The target is the TED domain of an alpha-macroglobulin-like protein from a tetrapod: MMGAALQNIDRLLAMPHGCGEQNMVRFAPNIYIQQYLEKSGQLTPEIRDKAQGFLKSGYQRELKYKHDDGSYSAFGKSDATGNTWLTAFVVKCFGQARPYIFIDQQHIEDALKWLQQHQMESGCFQSVGKLLNNALQV

The starting binder is a 116-residue nanobody (VHH): EVQLVESGGGLVQAGGSLRLSCAASGSDISKVGIGWYRQAPGKQRVVVASIYAGGGTDYSNSVKGRFTISRDNAKNTVYLQMNSLKPEDTAVYYCWLQSYGISQYWGQGTQVTVSS

Folding the sequences together gives this model.
């Protein structure tokens, strides 16, 4: 039994908001908490609908921070270029959200193409690419 | 390999009902997003209804209150109950599935024709 600390975990579900970075940091817990409650048999229709609504809102908001080349950044097109760690984080989160909300595949494909083009410029991207490959082997 | 097979389409008079079925294989529908798109003649394919892991549903405004999506996990089959059909509902209806990552799949489509 997990204990009292987990009895109110659904209160961690929250509406994503803010710039591209803040929005995604607030988006991700809605996936993880929903996954936990689902696996533990504790996902009620009320909690599910709340999580779904927050994921849909966060998905649409993050698209405002998408560049024409498929990358993402904290302030979107107001930034000169996309941000590698944020773009990778978006790909991970959107892919993980697809069982729970509609996610247009093109956004993920655009972001992956951009990340692959920038892999040689950032050592950090190399580990993200391997993680995505492992996740697709389920 | 994931396969989606639609059935249940046909010709029906306005005000009538139809129930579409989509039998899935190669994927556990309890763990994916699955649902229905439709394509009216000369128009783009648009979402109608979907059901997601955990049981959450979504409906387009044009069908809300008239259509109901459901699933039978034991049969790995999703259903679209279409009531109070209108001529505007005439379209090819496609079953559609999205899973973790970037995988998505489409059925062959089934024709629904609503006569006035």
């Amino acid at each position: 039994m997990m204990g009292a600390a987990l009895q109110n975990i659904d209160r961690l579900l929250a509406m994503p908001h803010g710039c591209g970075e803040q929005n995604m940091v607030r988006f991700a817990p809605n996936i993880y908490i929903q996954q936990y409650l689902e696996k533990s048999g504790q996902l009620t229709p009320e909690i599910r609908d709340k999580a779904q609504g927050f994921l849909k809102s966060g998905y649409q908001r993050e698209l405002k921070y998408k560049h024409d080349d498929g990358s993402y950044s904290a302030f979107g097109k107001s930034d000169a270029t996309g941000n590698t760690w944020l773009t990778a984080f978006v790909v991970k989160c959107f892919g993980q959200a697809r069982p729970y909300i509609f996610i247009d595949q093109q956004h993920i494909e655009d972001a992956l193409k951009w990340l692959q083009q920038h892999q040689m410029e950032s050592g950090c991207f190399q580990s993200v690419g391997k993680l995505l490959n492992n996740a697709l082997q389920v | 390999e994931v396969q989606l097979v639609e059935s249940g389409g046909g010709l029906v008079q306005a005000g009538g009902s139809l129930r579409l079925s989509c039998a899935a294989s190669g994927s556990d529908i309890s763990k994916v997003g699955i649902g229905w798109y439709r394509q009216a003649p000369g128009k783009q394919r648009v979402v109608v209804a979907s059901i997601y892991a955990g049981g959450g549903t979504d409906y387009s405004n044009s069908v809300k209150g008239r259509f109901t999506i459901s699933r039978d996990n034991a049969k790995n089959t999703v259903y679209l109950q279409m009531n109070s059909l209108k001529p505007e509902d005439t379209a090819v209806y496609y079953c559609w599935l999205q899973s973790y990552g970037i995988s998505q799949y489409w059925g062959q489509g089934t024709q629904v024709t609503v006569s006035s």

The site combines the target's Pro99–Ile103 loop with nearby helical residues, including Arg48, Gln52, Lys56, Gly95, Arg98 and Gln105. The nanobody's CDR2 lies against the loop, while CDR3 runs past target Gly95, Arg98 and Gln105. Numbering is sequential along each chain and follows no antibody scheme.

All structures and binding effects here come from computer prediction, with nothing measured. Replacements are always in the binder, and each mutant is compared with the baseline, meaning the best design up to that point.

## Positions 32 and 100

Val32Arg/Tyr100Phe sharply reduces predicted binding. In the baseline, CDR1 Val32 grazes target Pro99, and CDR3 Tyr100 rests against target Gly95, Gln96 and Ala135. The mutant cannot be placed reliably, so it is unclear whether the bulky new charge or the missing hydroxyl matters more.

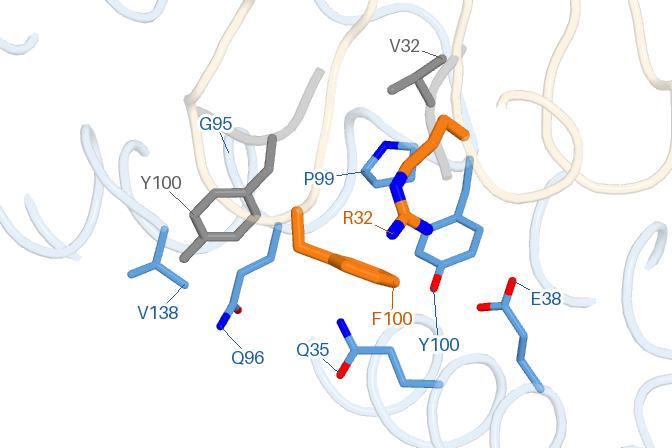
Val32Arg/Tyr100Phe near target Gly95, Gln96 and Pro99, with old side chains gray, new ones orange and target residues blue. These views use one predicted model apiece and draw its polar contacts as dashes; only those that persist from model to model count as bonds in the text.

## Position 100

Tyr100Thr improves predicted binding and becomes the baseline. Threonine trades the ring's packing for light contact with target Gly95, Gln96, Pro99, Ala135 and Leu136. The contacts show no obvious gain, but a smaller residue may let CDR3 settle more easily.

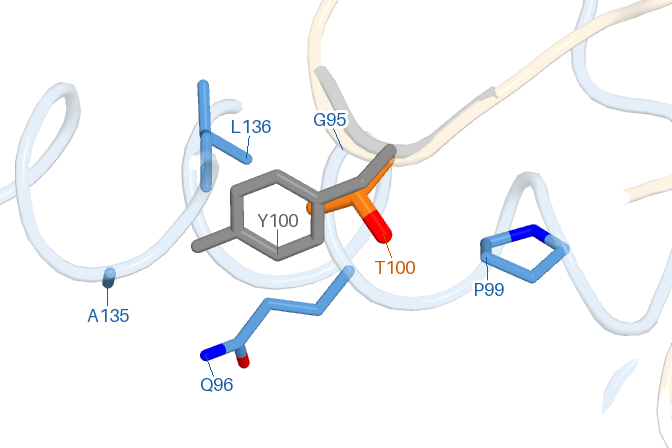
Tyr100Thr beside target Gly95, Gln96, Pro99, Ala135 and Leu136.

## Positions 98 and 104

With Gln98Leu/Gln104Thr, predicted binding falls steeply and no dependable pose emerges. In the baseline's CDR3, Gln98 hydrogen-bonds to the backbone of target Arg98 and Ile101, and Gln104 lies against target Gln105. Leucine's side chain cannot make such bonds, a plausible cause, although the replacements are not separated.

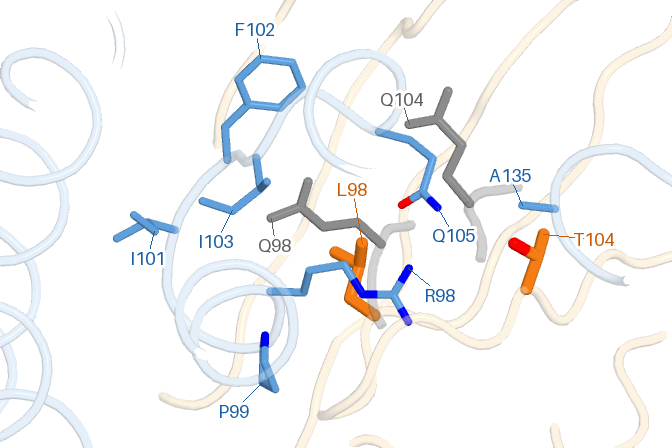
Gln98Leu/Gln104Thr with target Arg98, Ile101 and Gln105.

## Positions 52 and 102

Tyr52Ile/Ile102Tyr greatly reduces predicted binding. Binder Tyr52 normally covers target Pro99 through Phe102, while binder Ile102 sits against target Gln105 and Ile108. Removing the first ring could weaken packing and adding the second could crowd the helix, but the mutant's placement is too uncertain to tell.

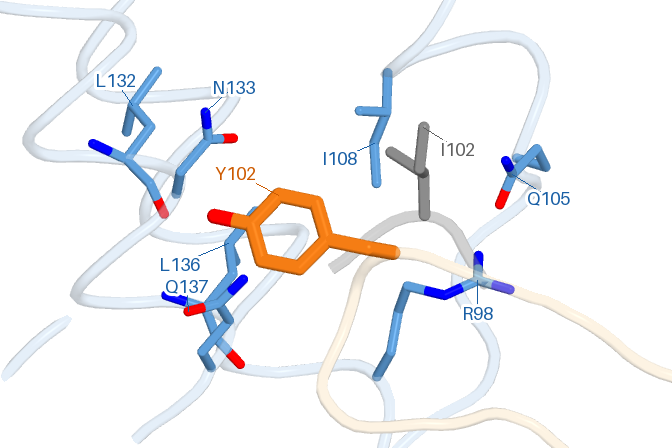
Ile102Tyr, laid onto the earlier design's pose, near target Arg98, Gln105 and Ile108.

## Positions 52 and 57

Predicted binding is far lower for Tyr52Arg/Thr57Ala, again without a trustworthy pose. Binder Thr57 only brushes target Gln52, so suspicion falls on position 52, where a flexible cation replaces a ring on a largely hydrophobic loop. That remains an inference from paired replacements.

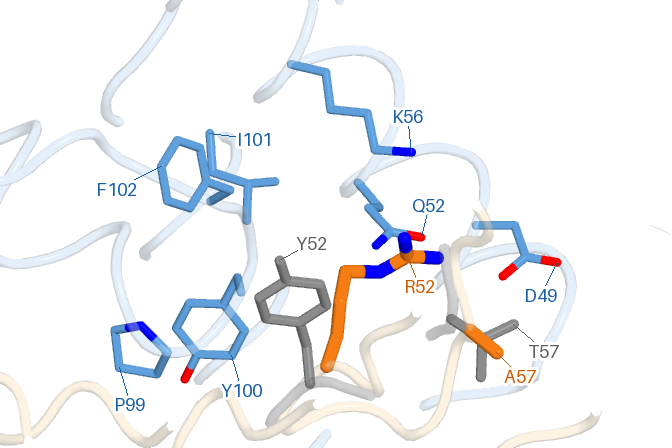
Tyr52Arg/Thr57Ala, laid onto the earlier design's pose, by target Gln52 and Pro99 through Phe102.

## Position 56

Gly56Arg reduces predicted binding. The CDR2 glycine hardly reaches target Arg48 and Gln52, whereas arginine packs against both and hydrogen-bonds to target Gln52 and the backbone of target Tyr100. It also brings positive charge close to target Lys56, which may outweigh those gains.

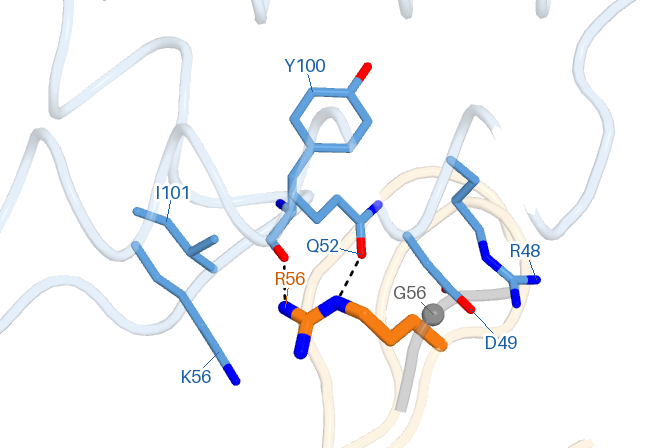
Gly56Arg among target Arg48, Gln52, Lys56 and Tyr100.

## Position 52

Tyr52Phe raises predicted binding and is carried forward. The ring still covers target Pro99 through Phe102, though its hydrogen bond to the Phe102 backbone disappears, as does the bond from binder Gly101 to target Arg98. Binder Val47 and Gln98 now pack against target Phe102, and that glutamine gains a bond to the target Ile103 backbone. Dropping the hydroxyl seems to allow a snugger fit around the loop.

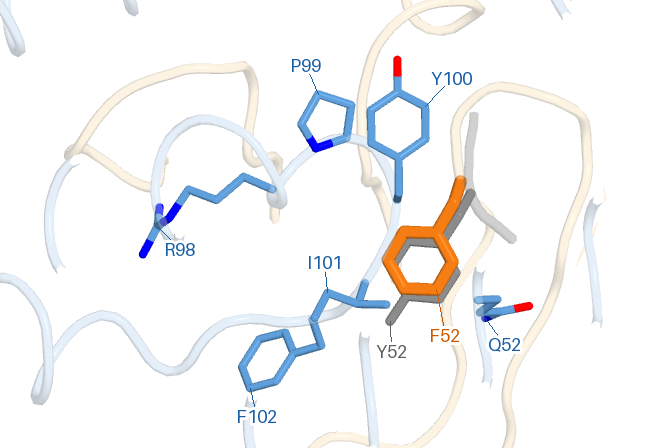
Tyr52Phe against target Pro99, Tyr100, Ile101 and Phe102.

## Position 104

Gln104Leu leaves predicted binding essentially unchanged, so glutamine stays. Leucine still leans on target Gln105 but loses the backbone hydrogen bond to it, while the backbones of binder Gly101 and Ile102 gain bonds to target Arg98. These shifts may cancel out.

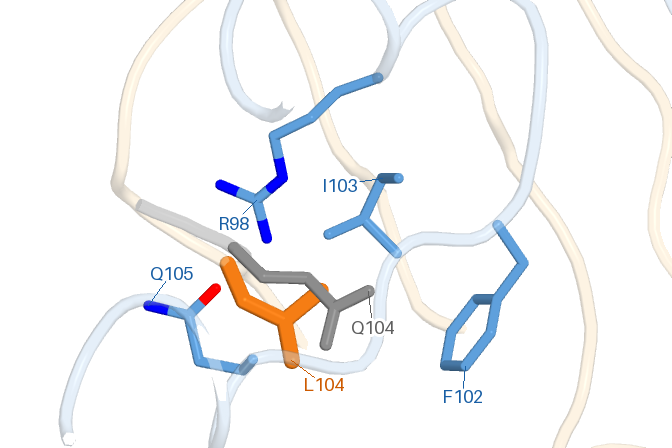
Gln104Leu next to target Arg98 and Gln105.

## Position 32

Val32Thr makes no appreciable difference to predicted binding and is not kept. The two side chains are similar in shape, and both only skim target Pro99. A backbone bond from binder Ser103 to target Arg98 vanishes at no evident cost.

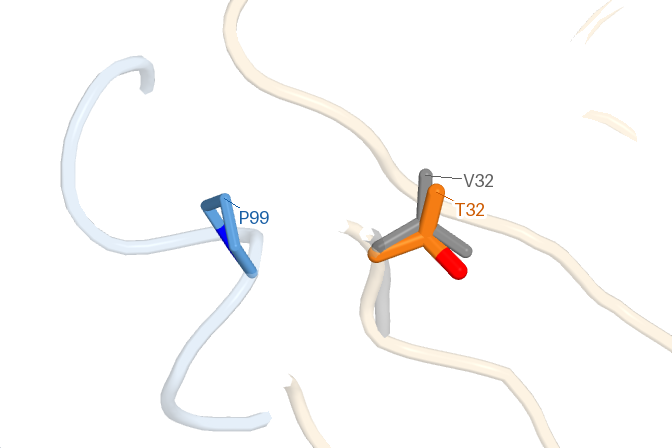
Val32Thr beside target Pro99.

## Position 56

Gly56Asp cuts predicted binding severely. Aspartate packs against target Gln52 but puts its negative charge near target Asp49. Repulsion is a likely explanation, and a regained bond from binder Gly101 to target Arg98 does not compensate.

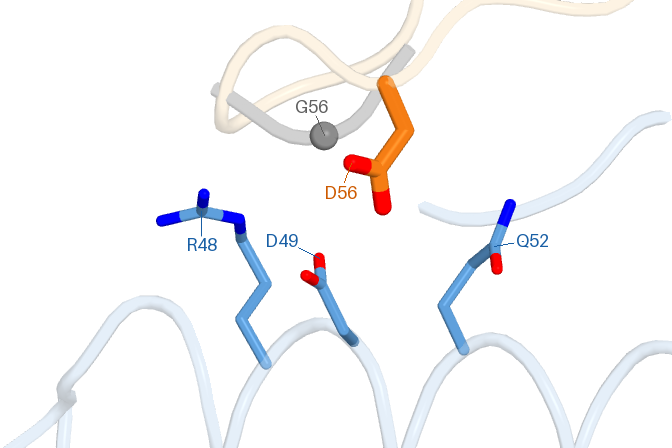
Gly56Asp near target Arg48, Asp49 and Gln52.

## Position 56

With Gly56Val, predicted binding is reduced. Valine packs against target Arg48 and Gln52, which glycine scarcely reaches, so added contact alone is not enough. A branched, nonpolar group may suit these polar neighbours or the CDR2 turn poorly.

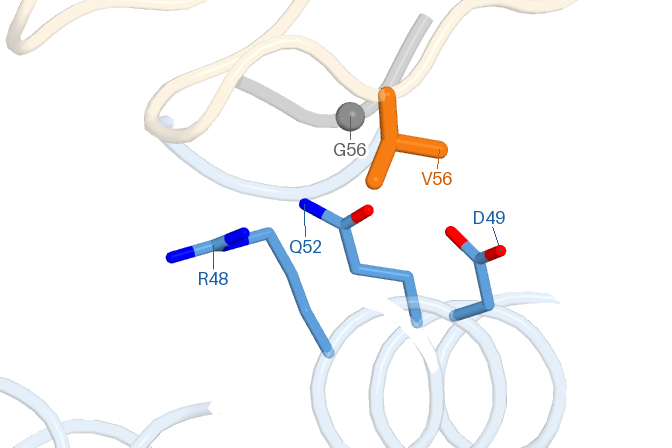
Gly56Val facing target Arg48, Asp49 and Gln52.

## Positions 56 and 99

Gly56Met/Ser99Met lowers predicted binding. Binder Met56 lies against target Asp49 and Gln52 without hydrogen-bonding to either. In CDR3, Met99 stays as loosely associated with target Gly95, Arg98 and Pro99 as serine is. Either replacement could be responsible.

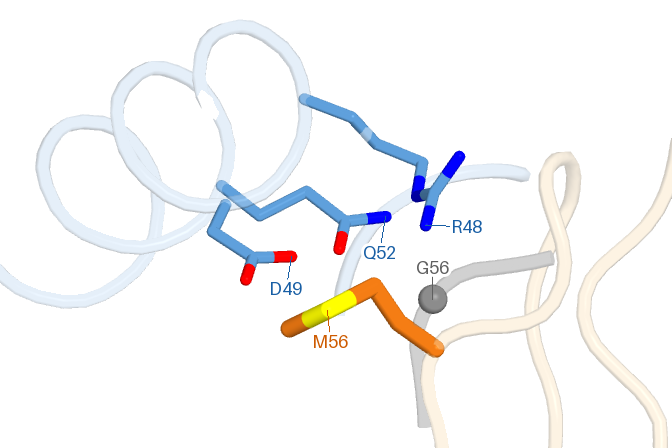
Gly56Met with target Arg48, Asp49 and Gln52.

## Positions 56 and 102

Gly56Arg/Ile102Leu improves predicted binding, and both replacements join the baseline. Binder Arg56 again bonds to target Gln52 and the target Tyr100 backbone, but now packs against target Asp49 as well as Arg48 and Gln52, and is no longer close to target Lys56. Binder Leu102 keeps isoleucine's packing on target Ile108 and Leu112 and adds a backbone bond to target Arg98. Elsewhere, binder Ala53 and Gly101 gain backbone bonds, and Ser103 loses one.

The earlier Gly56Arg mutant has tyrosine at 52 and isoleucine at 102. Either difference could explain the reversal, so leucine cannot be credited alone.

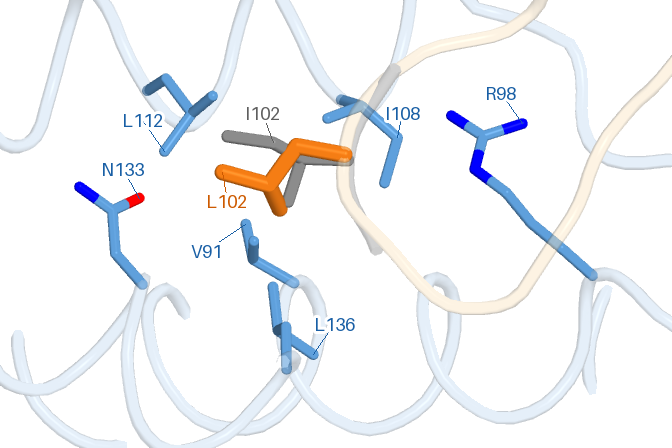
Ile102Leu near target Arg98, Ile108 and Leu112.

## Position 56

Arg56Ser brings a large drop in predicted binding. Serine still touches target Arg48 and bonds to Gln52, but loses the packing on target Asp49 and Gln52 and the bond to the target Tyr100 backbone. In this background arginine's reach, and perhaps its charge, appears important.

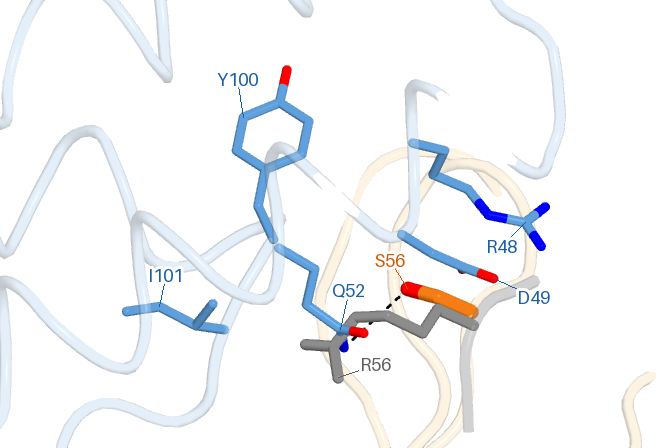
Arg56Ser among target Arg48, Asp49, Gln52 and Tyr100.

## Positions 55 and 104

For Gly55Leu/Gln104Lys, predicted binding is much reduced. Binder Gly55 grazes target Arg48, but leucine finds no stable partner, and binder Lys104 packs on target Gln105 without the backbone bond. Binder Arg56 also loses its Asp49 contact and Gln52 bond and ends up near target Lys56. A distorted CDR2 turn would fit, though the lysine may contribute.

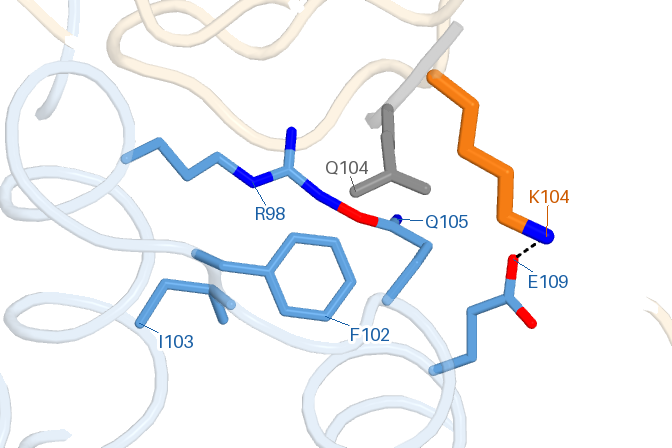
Gln104Lys near target Arg98, Gln105 and Glu109.

## Positions 33 and 100

Gly33Arg/Thr100Asn drives predicted binding far down, leaving no credible pose. In the baseline, CDR1 Gly33 and CDR3 Thr100 both lightly touch target Arg98 and Pro99. An arginine at 33 might crowd this spot and repel target Arg98, but asparagine's share is unknown.

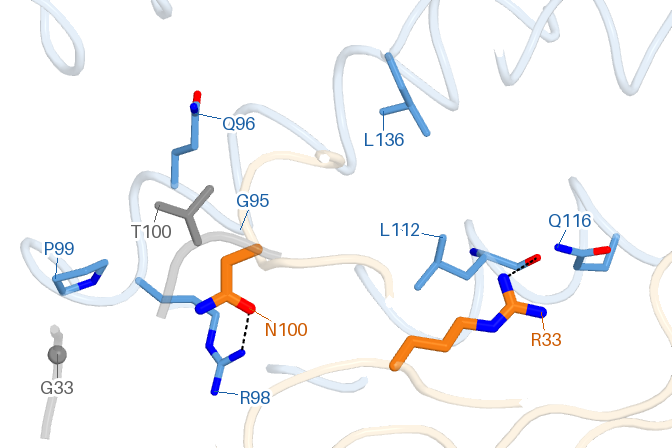
Gly33Arg/Thr100Asn around target Gly95, Gln96, Arg98 and Pro99.

## Positions 98 and 100

Gln98Ala/Thr100Tyr strongly reduces predicted binding. Alanine still touches target Arg98 but gives up the packing on target Phe102 and the bonds to the backbone of target Arg98, Ile101 and Ile103. The restored tyrosine makes no lasting contact, and binder Gly101 loses its backbone pairing with target Gly95. Both replacements probably hurt, since threonine already outperforms tyrosine in a single mutant.

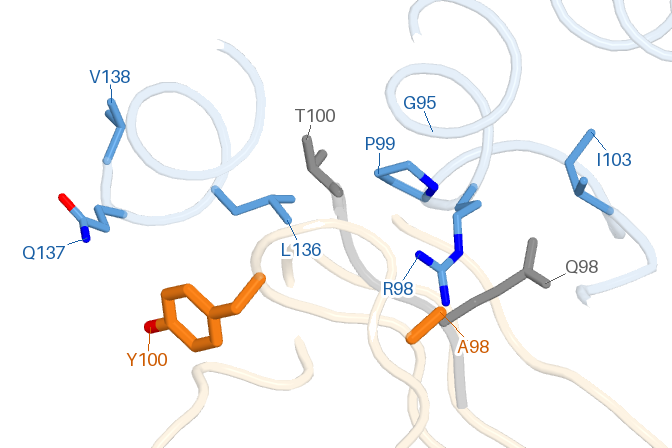
Gln98Ala/Thr100Tyr with target Gly95, Arg98, Pro99 and Ile103.

## Positions 54 and 58

Gly54Tyr/Asp58Glu improves predicted binding and is adopted. In CDR2, Tyr54 keeps glycine's backbone bond to target Arg48, packs against target Gln34, Glu38, Leu43, Arg48 and Tyr100, and hydrogen-bonds to that tyrosine. Binder Glu58 preserves aspartate's salt bridge with target Lys56. The ring's new contacts are the likelier source of the gain, but neither replacement is tested alone.

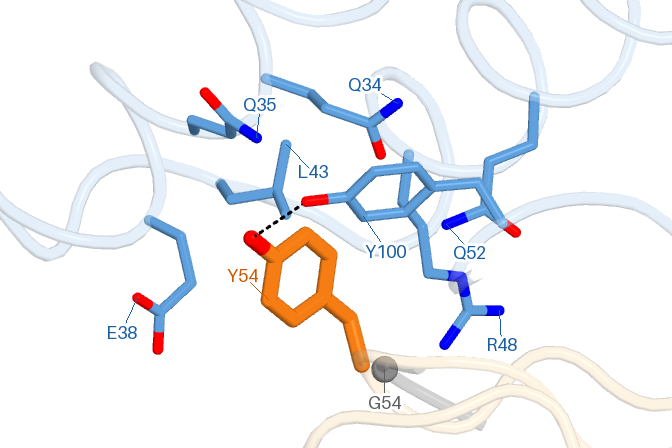
Gly54Tyr among target Gln34, Glu38, Leu43, Arg48 and Tyr100.

## The final design

The best design overall is Tyr52Phe/Gly54Tyr/Gly56Arg/Asp58Glu/Tyr100Thr/Ile102Leu, with a confidently modelled interface and far better predicted binding than the start.

Its sequence is: EVQLVESGGGLVQAGGSLRLSCAASGSDISKVGIGWYRQAPGKQRVVVASIFAYGRTEYSNSVKGRFTISRDNAKNTVYLQMNSLKPEDTAVYYCWLQSTGLSQYWGQGTQVTVSS

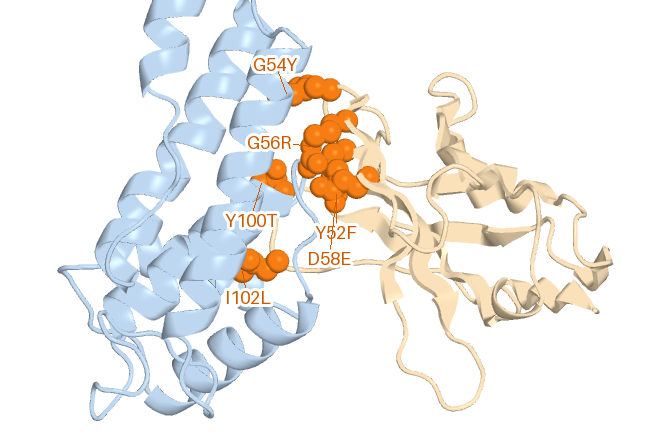
The final complex, with the target pale blue, the binder pale orange and the side chains that differ from the start as orange spheres.

## What this target wants

The predictions favor a binder that grips the target's Pro99–Ile103 loop with both nonpolar packing and backbone hydrogen bonds. Binder Phe52 covers the loop, Val47 and Trp96 meet target Phe102, and Ala53 pairs with the backbone of target Pro99. The amide of binder Gln98 bonds to the target backbone in and beside the loop.

Along CDR2, the favored design has tyrosine at 54, an acid at 58 for target Lys56, and arginine at 56. That arginine pays off only in the background where it reaches target Asp49 and stays clear of Lys56. In CDR3, the predictions favor small Thr100, Gly101 paired with target Gly95, and aliphatic Leu102 against target Ile108 and Leu112. Binder positions 32 and 104 tolerate threonine and leucine, respectively, without benefit.

The predictions argue against aspartate, valine or serine at binder position 56. With less certainty, because the evidence comes from paired replacements, they also discourage losing the ring at 52 or the amide at 98, and adding bulk at 32, 33 or 55.